# Mutating a nanobody against a DUF1488 domain-containing protein

The target is a DUF1488 domain-containing protein from Burkholderiales.

Target sequence: MKPAAFYDLSSGTIRFWVLVDEQFVGASVRRESLHYRYSPHNTNDDPLQTFQAHTEELEGIVRRRIASGSREPVMLRDHDLMAG

Starting nanobody, numbered sequentially along the chain: DVQLVESGGGLVQPGGSLRLSCAASGRTISNDIVGWFRQAPGKEREFVVAIFSTGVTVDAVSLEGRFTISRDNAKNTVYLQINSLRPEDTAVYYCASTSEAGGQWSLSPKYFDYWGQGTLVTVSS

Backbone model:
């Protein structure tokens, strides 16, 4: 049962969970990272809405970070979000 | 020693409601992540809902908001309100806690340090 993602105001990040090998791995992504990757010209973008529109891609990035040996929580970096 | 004790389980009819309690002793849980998990017969223990030290709550999306967690720090107690009960909600419900210090927020059962013994909720069919 997948925990719902939320925007954590104090850290400025979306906290979310990704199913990996029957366990929900914790991850985060900064509001600014979502903005510059997905909505760079929108001065009114909502970070949670942006996250929800791109959930599949962001979860895939987390899975690749785990496969590469990253420990949870997986804190996504700007270069993790770069296309390609 | 640390002890979590669940109570409030029982037999209810579909559409009914229950409130479960989890009283902690030996440790103050106000700065913990506290979660409710459940285990139906023959199934793995699964996440239901959690509350963070900030008061932010996270529930399982598939439960459609029927499960609400709250915390009373003065009583060192966490509650689970279960509404619109369905036969598939029949399970043993467990309270669990872990320190939020150190940045860990995984909601997998293996990351929770303290567990209660469980309380059985049965929804008649």
């Amino acid at each position: 049962m997948k925990p719902a993602a939320f925007y954590d105001l104090s850290s400025g990040t979306i906290r979310f969970w990704v199913l990996v090998d029957e366990q929900f791995v914790g991850a985060s992504v900064r509001r600014e990272s979502l903005h510059y990757r997905y909505s760079p010209h929108n001065t009114n973008d909502d970070p949670l809405q942006t996250f929800q529109a791109h959930t599949e891609e962001l979860e895939g990035i987390v899975r690749r970070r785990i496969a590469s040996g990253s420990r949870e929580p997986v804190m996504l970096r700007d270069h993790d979000l770069m296309a390609g | 020693d640390v002890q979590l004790v669940e109570s409030g389980g029982g037999l209810v009819q579909p559409g009914g409601s229950l409130r479960l309690s989890c009283a902690a002793s030996g440790r103050t849980i106000s700065n913990d992540i506290v979660g409710w998990f459940r285990q139906a017969p023959g199934k793995e223990r699964e996440f239901v809902v959690a509350i963070f030290s900030t008061g932010v709550t996270v529930d399982a999306v598939s439960l459609e908001g029927r499960f609400t967690i709250s915390r009373d720090n003065a009583k060192n107690t966490v509650y689970l309100q279960i509404n619109s009960l369905r036969p598939e909600d029949t399970a043993v419900y467990y309270c669990a806690s872990t320190s939020e210090a150190g940045g860990q927020w995984s909601l997998s059962p293996k990351y929770f340090d303290y567990w209660g013994q469980g309380t059985l909720v049965t929804v008649s069919s």

All structures and binding effects here are model predictions, and experiments might show something different.

## Round 1: F52M, S108A and K110R

Under F52M, S108A and K110R, predicted affinity holds about steady, so the starting design remains the baseline. In the binder's CDR2 loop, Phe52 rests against target Phe6 and Trp17, whereas methionine only grazes Phe6 and Arg15. In CDR3, Ala108 lacks the hydroxyl that bonded to the backbone of target Phe24.

Against these losses, Arg110 turns lysine's packing against target Gln23 into a hydrogen bond and adds a salt bridge to target Glu72, while binder Glu100 pairs with target Arg15. Gains and losses may cancel.

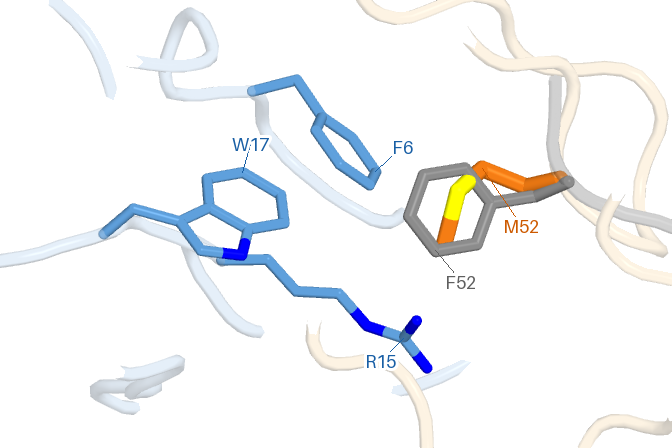
F52M, with the old side chain in gray, the new one in orange, and target Phe6, Arg15 and Trp17 in blue. The close-ups each come from a single predicted structure, whose polar contacts are dashed; only those that persist from model to model count as bonds in the text.

## Round 2: W105F

Once W105F is made, the binder is predicted to grip the target more tightly, and this variant becomes the baseline. Trp105 in CDR3 lies across target Arg15, Trp17, Gly26, Ala27, Ser28, Pro73 and Met75. Phenylalanine keeps most of that footprint and the backbone hydrogen bond to Trp17, giving up Ser28 and Met75. Binder Ser106 also loses its bond to the backbone of target Phe24.

A smaller aromatic ring evidently fits, but these contacts do not explain the improvement.

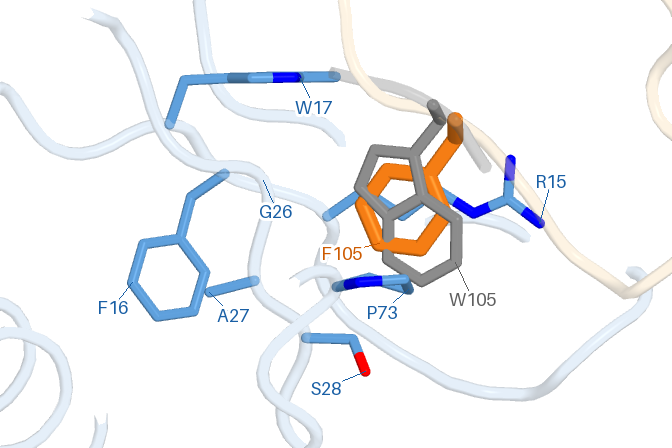
W105F among target Arg15, Trp17, Gly26, Ala27, Ser28 and Pro73.

## Round 3: F105K

It would seem that F105K leaves predicted affinity far lower. Phenylalanine covers the target patch around Trp17, Gly26 and Pro73, while the lysine variant cannot be placed reliably. A flexible, charged chain is probably a poor substitute for a flat ring, especially beside the target's positive Arg15.

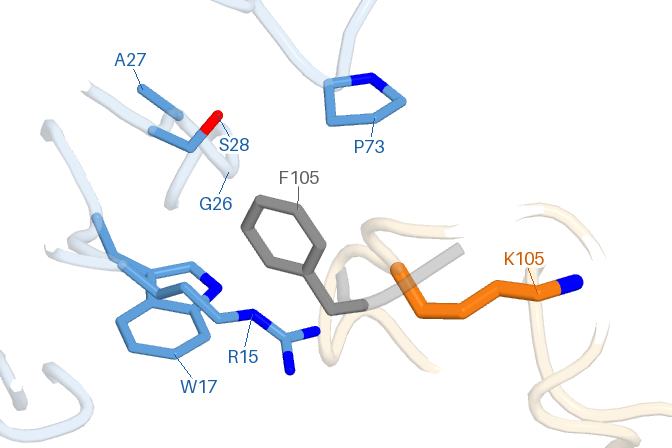
F105K with target Arg15, Trp17, Gly26 and Pro73.

## Round 4: F105D

Note on F105D: predicted binding falls sharply. No dependable model of the complex emerges to show what replaces the ring's contacts. Aspartate might in principle pair with target Arg15, but it is short and costly to strip of water, which suggests that covering this patch matters more than matching its charge.

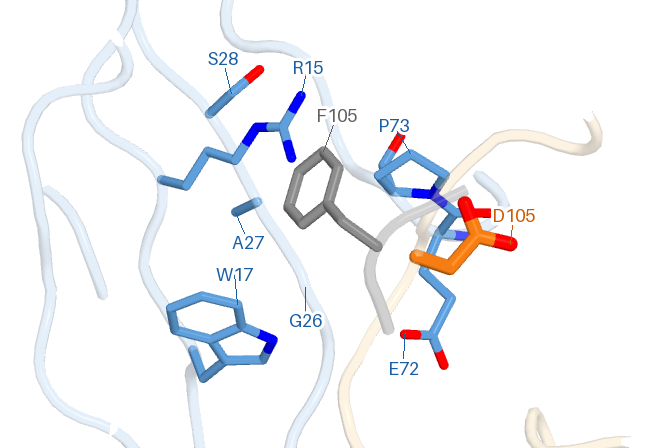
F105D laid onto the earlier design's pose, near target Arg15, Trp17, Glu72 and Pro73.

## Round 5: S106D

Under S106D, computed affinity goes far down. Binder Ser106 in CDR3 hydrogen-bonds to target Glu72, and with aspartate the binding arrangement becomes uncertain. Putting a larger, negative group next to that glutamate plausibly brings both crowding and repulsion.

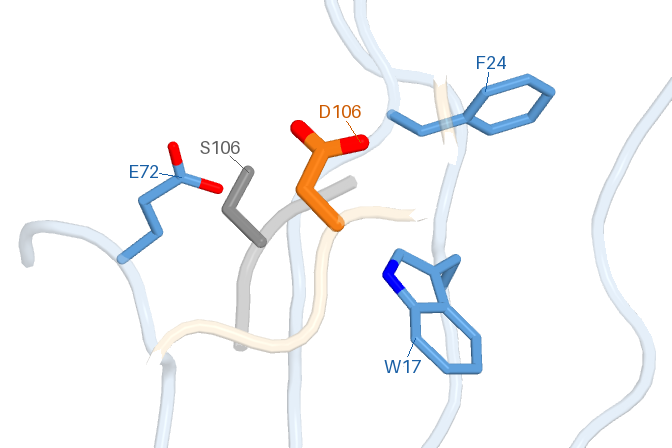
S106D beside target Trp17, Phe24 and Glu72.

## Round 6: F105I

Once F105I is made, the binder is expected to hold the target far more loosely than the baseline does. Phenylalanine's seat against target Trp17 and its neighbors gives way to no well-defined complex. Since isoleucine is also nonpolar, hydrophobicity alone appears insufficient. Taken together, the residues tried here point to a need for a flat aromatic face.

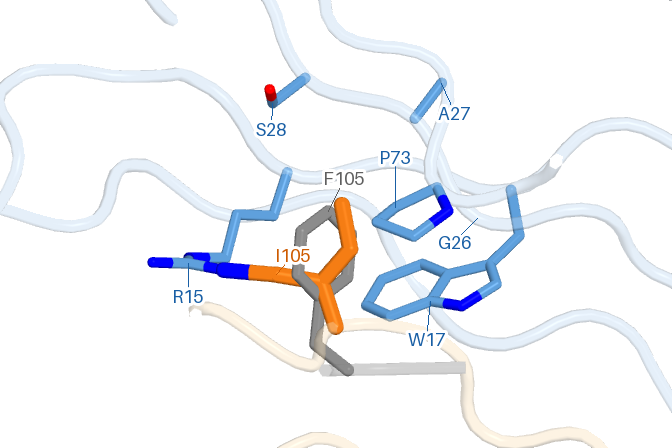
F105I among target Arg15, Trp17, Gly26, Ala27 and Pro73.

## Round 7: V56N

V56N would seem to leave modelled affinity higher, and it joins the baseline. Binder Val56 in CDR2 leans on target Phe6. Asparagine preserves that contact and adds a hydrogen bond to target Asp8. The position lies between an aromatic ring and a carboxylate, so the gain probably comes from a compact amide that can serve both.

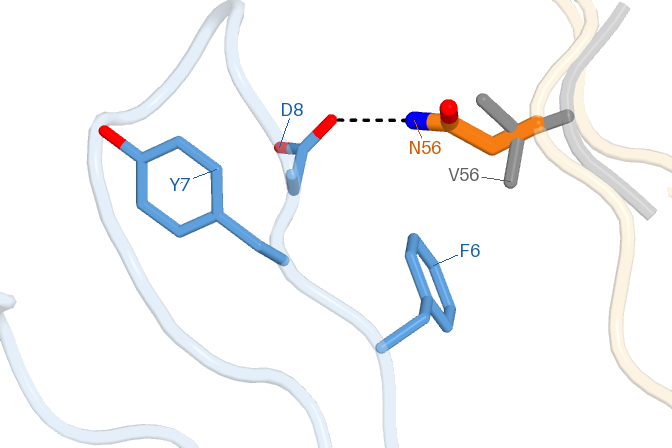
V56N beside target Phe6, Tyr7 and Asp8.

## Round 8: Y111D

Note on Y111D: computed binding drops steeply. Tyr111 in CDR3 both lies against target Glu72 and hydrogen-bonds to it, whereas aspartate confronts it with a like charge. Binder Ser106 loses its own bond to Glu72, and binder Phe105 loses its packing against target Arg15 and Trp17. Repulsion and the missing ring may together unsettle the loop.

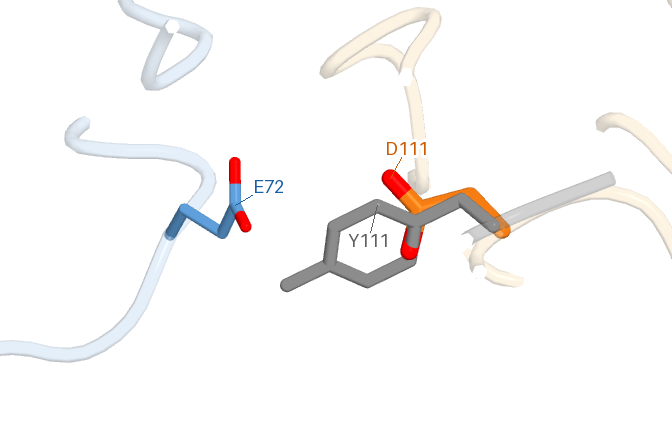
Y111D next to target Glu72.

## Round 9: T54K

Under T54K, predicted affinity goes down. Thr54 in CDR2 only brushes target Asp8 and Ser10. Lysine makes a hydrogen bond to Ser10, but the bond between binder Asn56 and target Asp8 disappears. The exchange seems a poor one, perhaps because pinning down a long, mobile side chain costs much of what its bond provides.

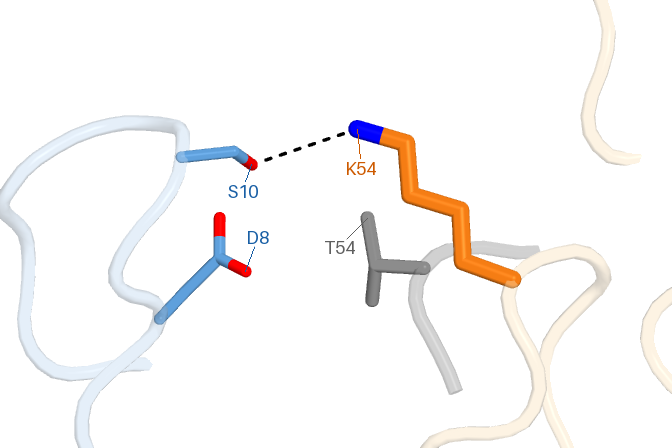
T54K near target Asp8 and Ser10.

## Round 10: F52Y

Once F52Y is made, the binder's predicted grip is far looser. Binder Phe52 nestles against target Phe6 and Trp17, but the tyrosine variant has no trustworthy placement. The only chemical difference is a hydroxyl, so the ring's tip may lack the room or the polar partner that this group needs.

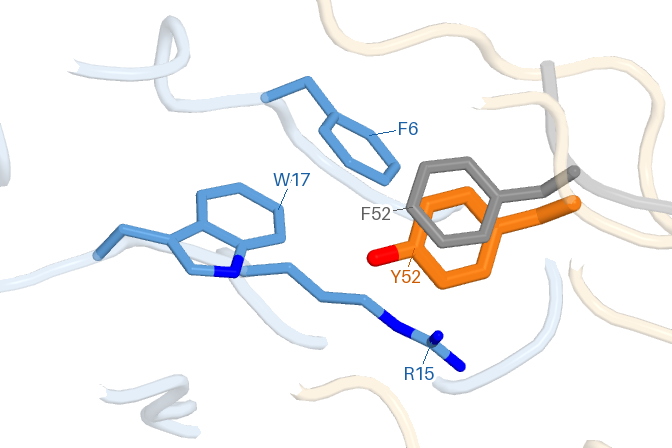
F52Y with target Phe6, Arg15 and Trp17.

## Round 11: A101S, F105W and S106G

It would seem that A101S, F105W and S106G leave predicted affinity far higher, and all three enter the baseline. Binder position 101 makes no lasting target contact as either residue. The restored Trp105 again reaches target Ser28 and Met75, and now also hydrogen-bonds to the backbone of Ala27. Gly106 gives up serine's bond to target Glu72 and touches the target only lightly.

Their neighbors change too. Binder Gln104 settles against Glu72 and bonds to its backbone, and binder Leu107 forms a main-chain hydrogen bond with target Phe24, although binder Val58 leaves target Ala4.

Glycine's small size and backbone freedom may let CDR3 seat more closely, which could explain why tryptophan does well here after trailing phenylalanine earlier. The mutations arrive together, however, so none can take the credit alone.

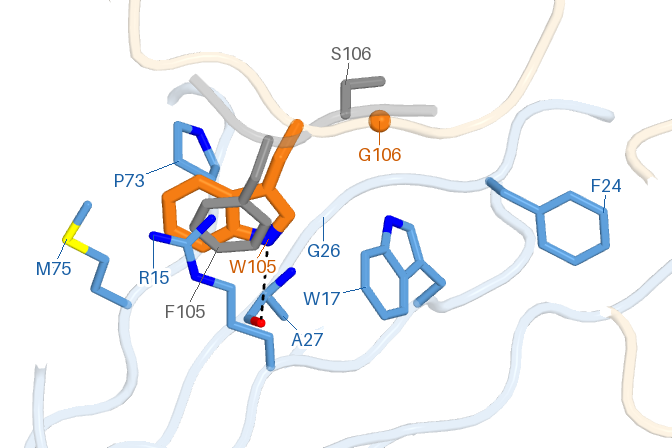
F105W and S106G among target Trp17, Phe24, Gly26, Ala27, Pro73 and Met75.

## Round 12: N56K

Note on N56K: predicted binding goes down. Lysine still contacts target Phe6, but it loses asparagine's hydrogen bond to Asp8 and forms no salt bridge in its place. Binder Gln104 also lets go of target Glu72. Length and geometry appear to count for more here than an opposite charge.

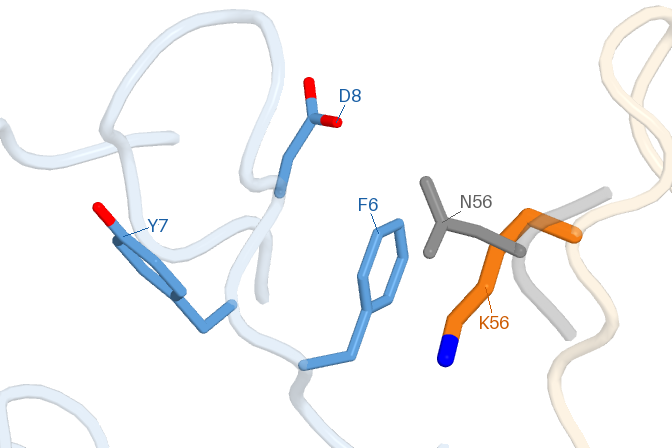
N56K beside target Phe6, Tyr7 and Asp8.

## Round 13: F52M, D59L and Y111S

Under F52M, D59L and Y111S, modelled affinity falls a long way. Binder Met52 retains target Phe6 but loses Trp17. Leu59 keeps aspartate's bond to target Ala4, which runs between backbones. Ser111 scarcely reaches target Glu72, which tyrosine engaged through packing and a hydrogen bond.

Binder Gln104 also parts from Glu72, as does binder Lys110 from target Gln23, and a salt bridge between binder Glu100 and target Arg15 does not compensate. The lost aromatic rings are plausible causes, but their effects cannot be separated from that of D59L.

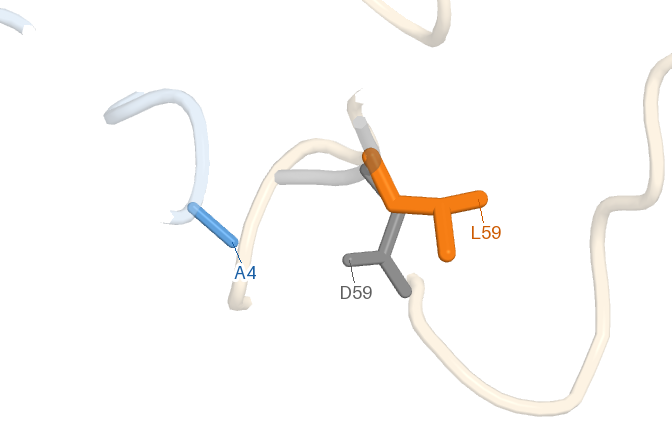
D59L next to target Ala4.

## Round 14: V58G, L107F and K110Q

Once V58G, L107F and K110Q are made, the binder is expected to grip far more loosely. In the baseline, binder Val58 and Leu107 both press against target Pro3 and Trp17, and binder Lys110 lies along target Gln23. The variant's contacts cannot be assigned with confidence. Glycine may leave a cavity while phenylalanine crowds the same region, though no single mutation can be blamed.

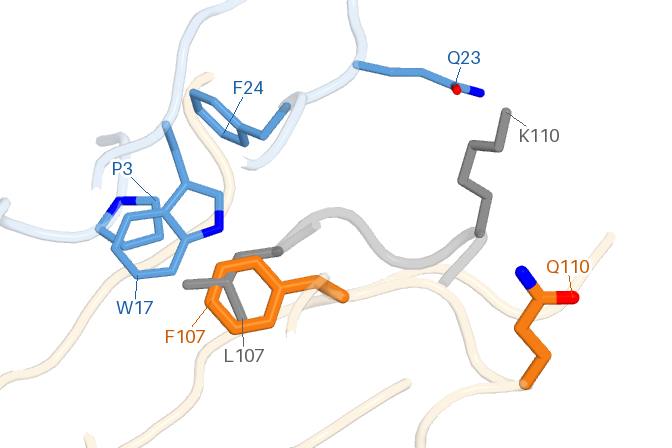
L107F and K110Q with target Pro3, Trp17, Gln23 and Phe24.

## Round 15: V58Q

V58Q would seem to leave computed affinity far lower. Valine in CDR2 sits among target Pro3, Phe6 and Trp17, and with glutamine no convincing complex is found. A longer, polar side chain probably fits badly in this nonpolar cluster, where its amide would struggle to find hydrogen-bond partners.

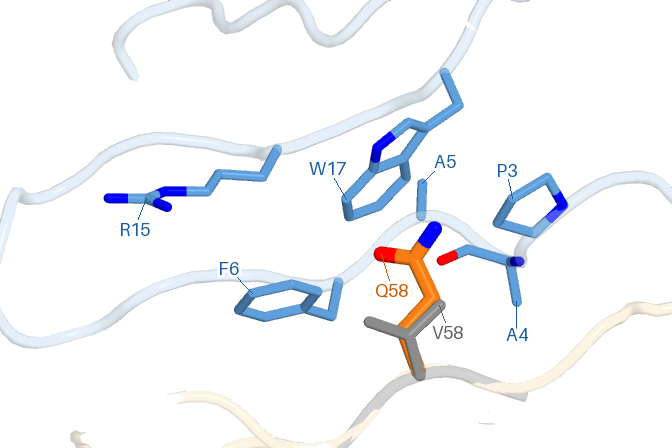
V58Q laid onto the earlier design's pose, near target Pro3, Ala4, Phe6 and Trp17.

## Round 16: S108N

Note on S108N: expected binding weakens greatly. Binder Ser108 tucks against target Gln23 and bonds to the backbone of Phe24, while the asparagine variant's placement is unresolved. Alanine was tolerated in round 1, albeit with other mutations and in an earlier baseline, so excess bulk is a likelier cause than a missing hydroxyl.

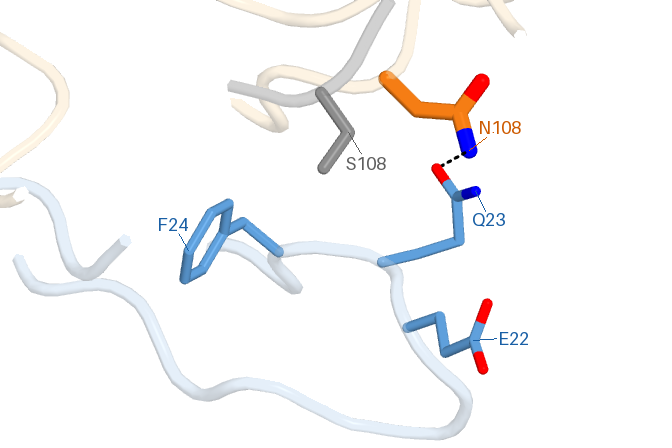
S108N beside target Glu22, Gln23 and Phe24.

## Round 17: Y111F

Under Y111F, predicted affinity drops sharply. Without its hydroxyl, the ring loses the hydrogen bond to target Glu72 and merely skims that residue and target Gln23, Phe24 and Val25.

Binder Trp105 and Gly106 gain backbone bonds to Glu72, but binder Gln104 loses its hold there and Trp105 no longer packs against target Trp17. The hydroxyl thus seems to help position the surrounding loop.

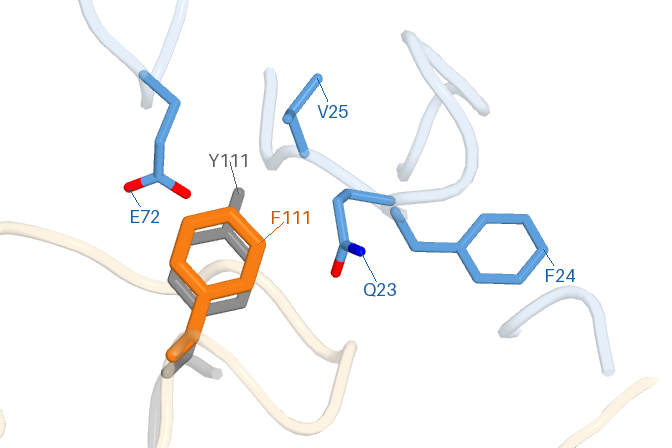
Y111F with target Gln23, Phe24, Val25 and Glu72.

## Round 18: Y111K

Once Y111K is made, the modelled grip is far looser than the baseline's. Lysine replaces tyrosine's packing and hydrogen bond with a salt bridge to target Glu72. Meanwhile binder Gln104 disengages from Glu72, and binder Leu107 loses its main-chain bond to target Phe24. Charge pairing apparently cannot stand in for a rigid ring tipped with a hydroxyl.

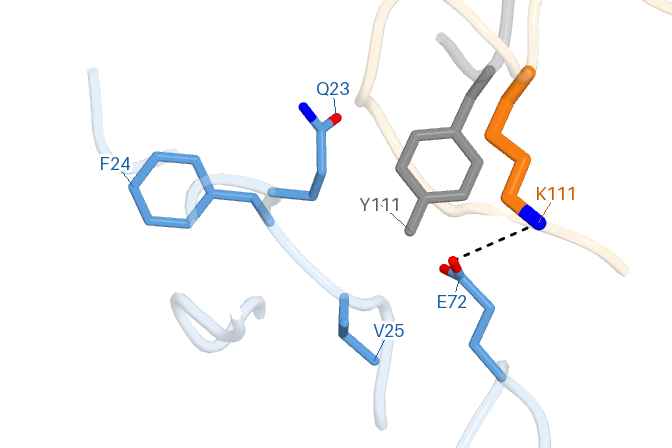
Y111K with target Gln23, Phe24, Val25 and Glu72.

## Round 19: F52Y

It would seem that F52Y, made in the current baseline, leaves predicted affinity far lower. This time the contacts can be read: tyrosine keeps target Phe6 but loses Trp17. Binder Trp105 loses its backbone bond to that same tryptophan, and binder Gln104 leaves target Glu72. Although binder Val58 regains target Ala4, the result supports the inference that the added hydroxyl disturbs the fit around Trp17.

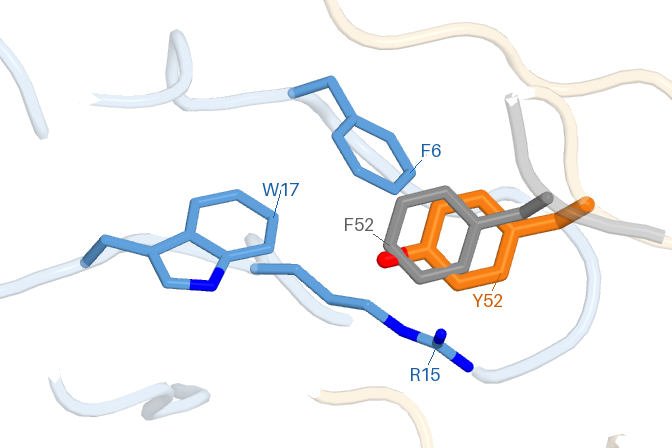
F52Y beside target Phe6, Arg15 and Trp17.

## The resulting design: V56N, A101S and S106G

The best design is the one from round 11, which has a confidently modelled interface and is predicted to bind far better than the start. It carries V56N, A101S and S106G, with position 105 back at its original tryptophan.

Final sequence: DVQLVESGGGLVQPGGSLRLSCAASGRTISNDIVGWFRQAPGKEREFVVAIFSTGNTVDAVSLEGRFTISRDNAKNTVYLQINSLRPEDTAVYYCASTSESGGQWGLSPKYFDYWGQGTLVTVSS

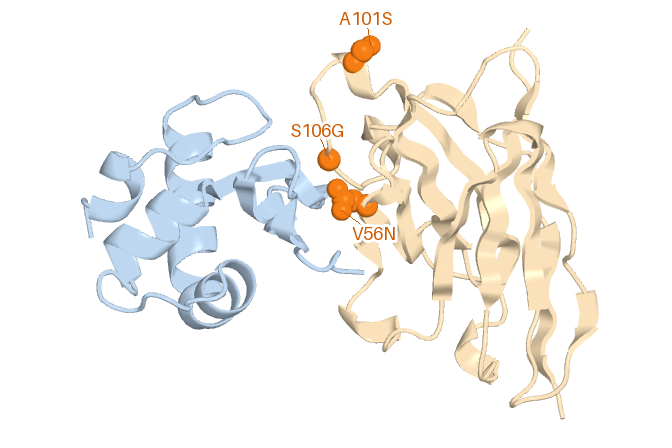
The whole final complex, with the target in pale blue, the binder in pale orange, and side chains that differ from the start as orange spheres.

## What this target wants from a binder

The predictions favor close nonpolar packing around target Pro3, Phe6 and Trp17, supplied by binder Phe52, Val58 and Leu107. At the edge of that cluster, they favor a compact amide at binder position 56 that reaches target Asp8. Framework contacts and the main-chain bonds of binder Asp59 and Val61 hold the target's first few residues, although their contribution is largely untested.

In CDR3, the predictions favor an aromatic ring at 105: phenylalanine does better in the starting loop, while the best design combines tryptophan with Gly106 and Ser101. They also favor a small residue at 108 and tyrosine at 111, which both packs against target Glu72 and hydrogen-bonds to it.

They disfavor a hydroxyl on the ring at binder position 52, a long polar chain at 58, nonaromatic residues at 105, extra bulk at 108, and negative charge at 106 or 111. Lysine at 54, 56 or 111 also lowers predicted affinity despite a nearby acidic residue on the target, so shape and hydrogen-bond geometry look like better guides here than charge alone.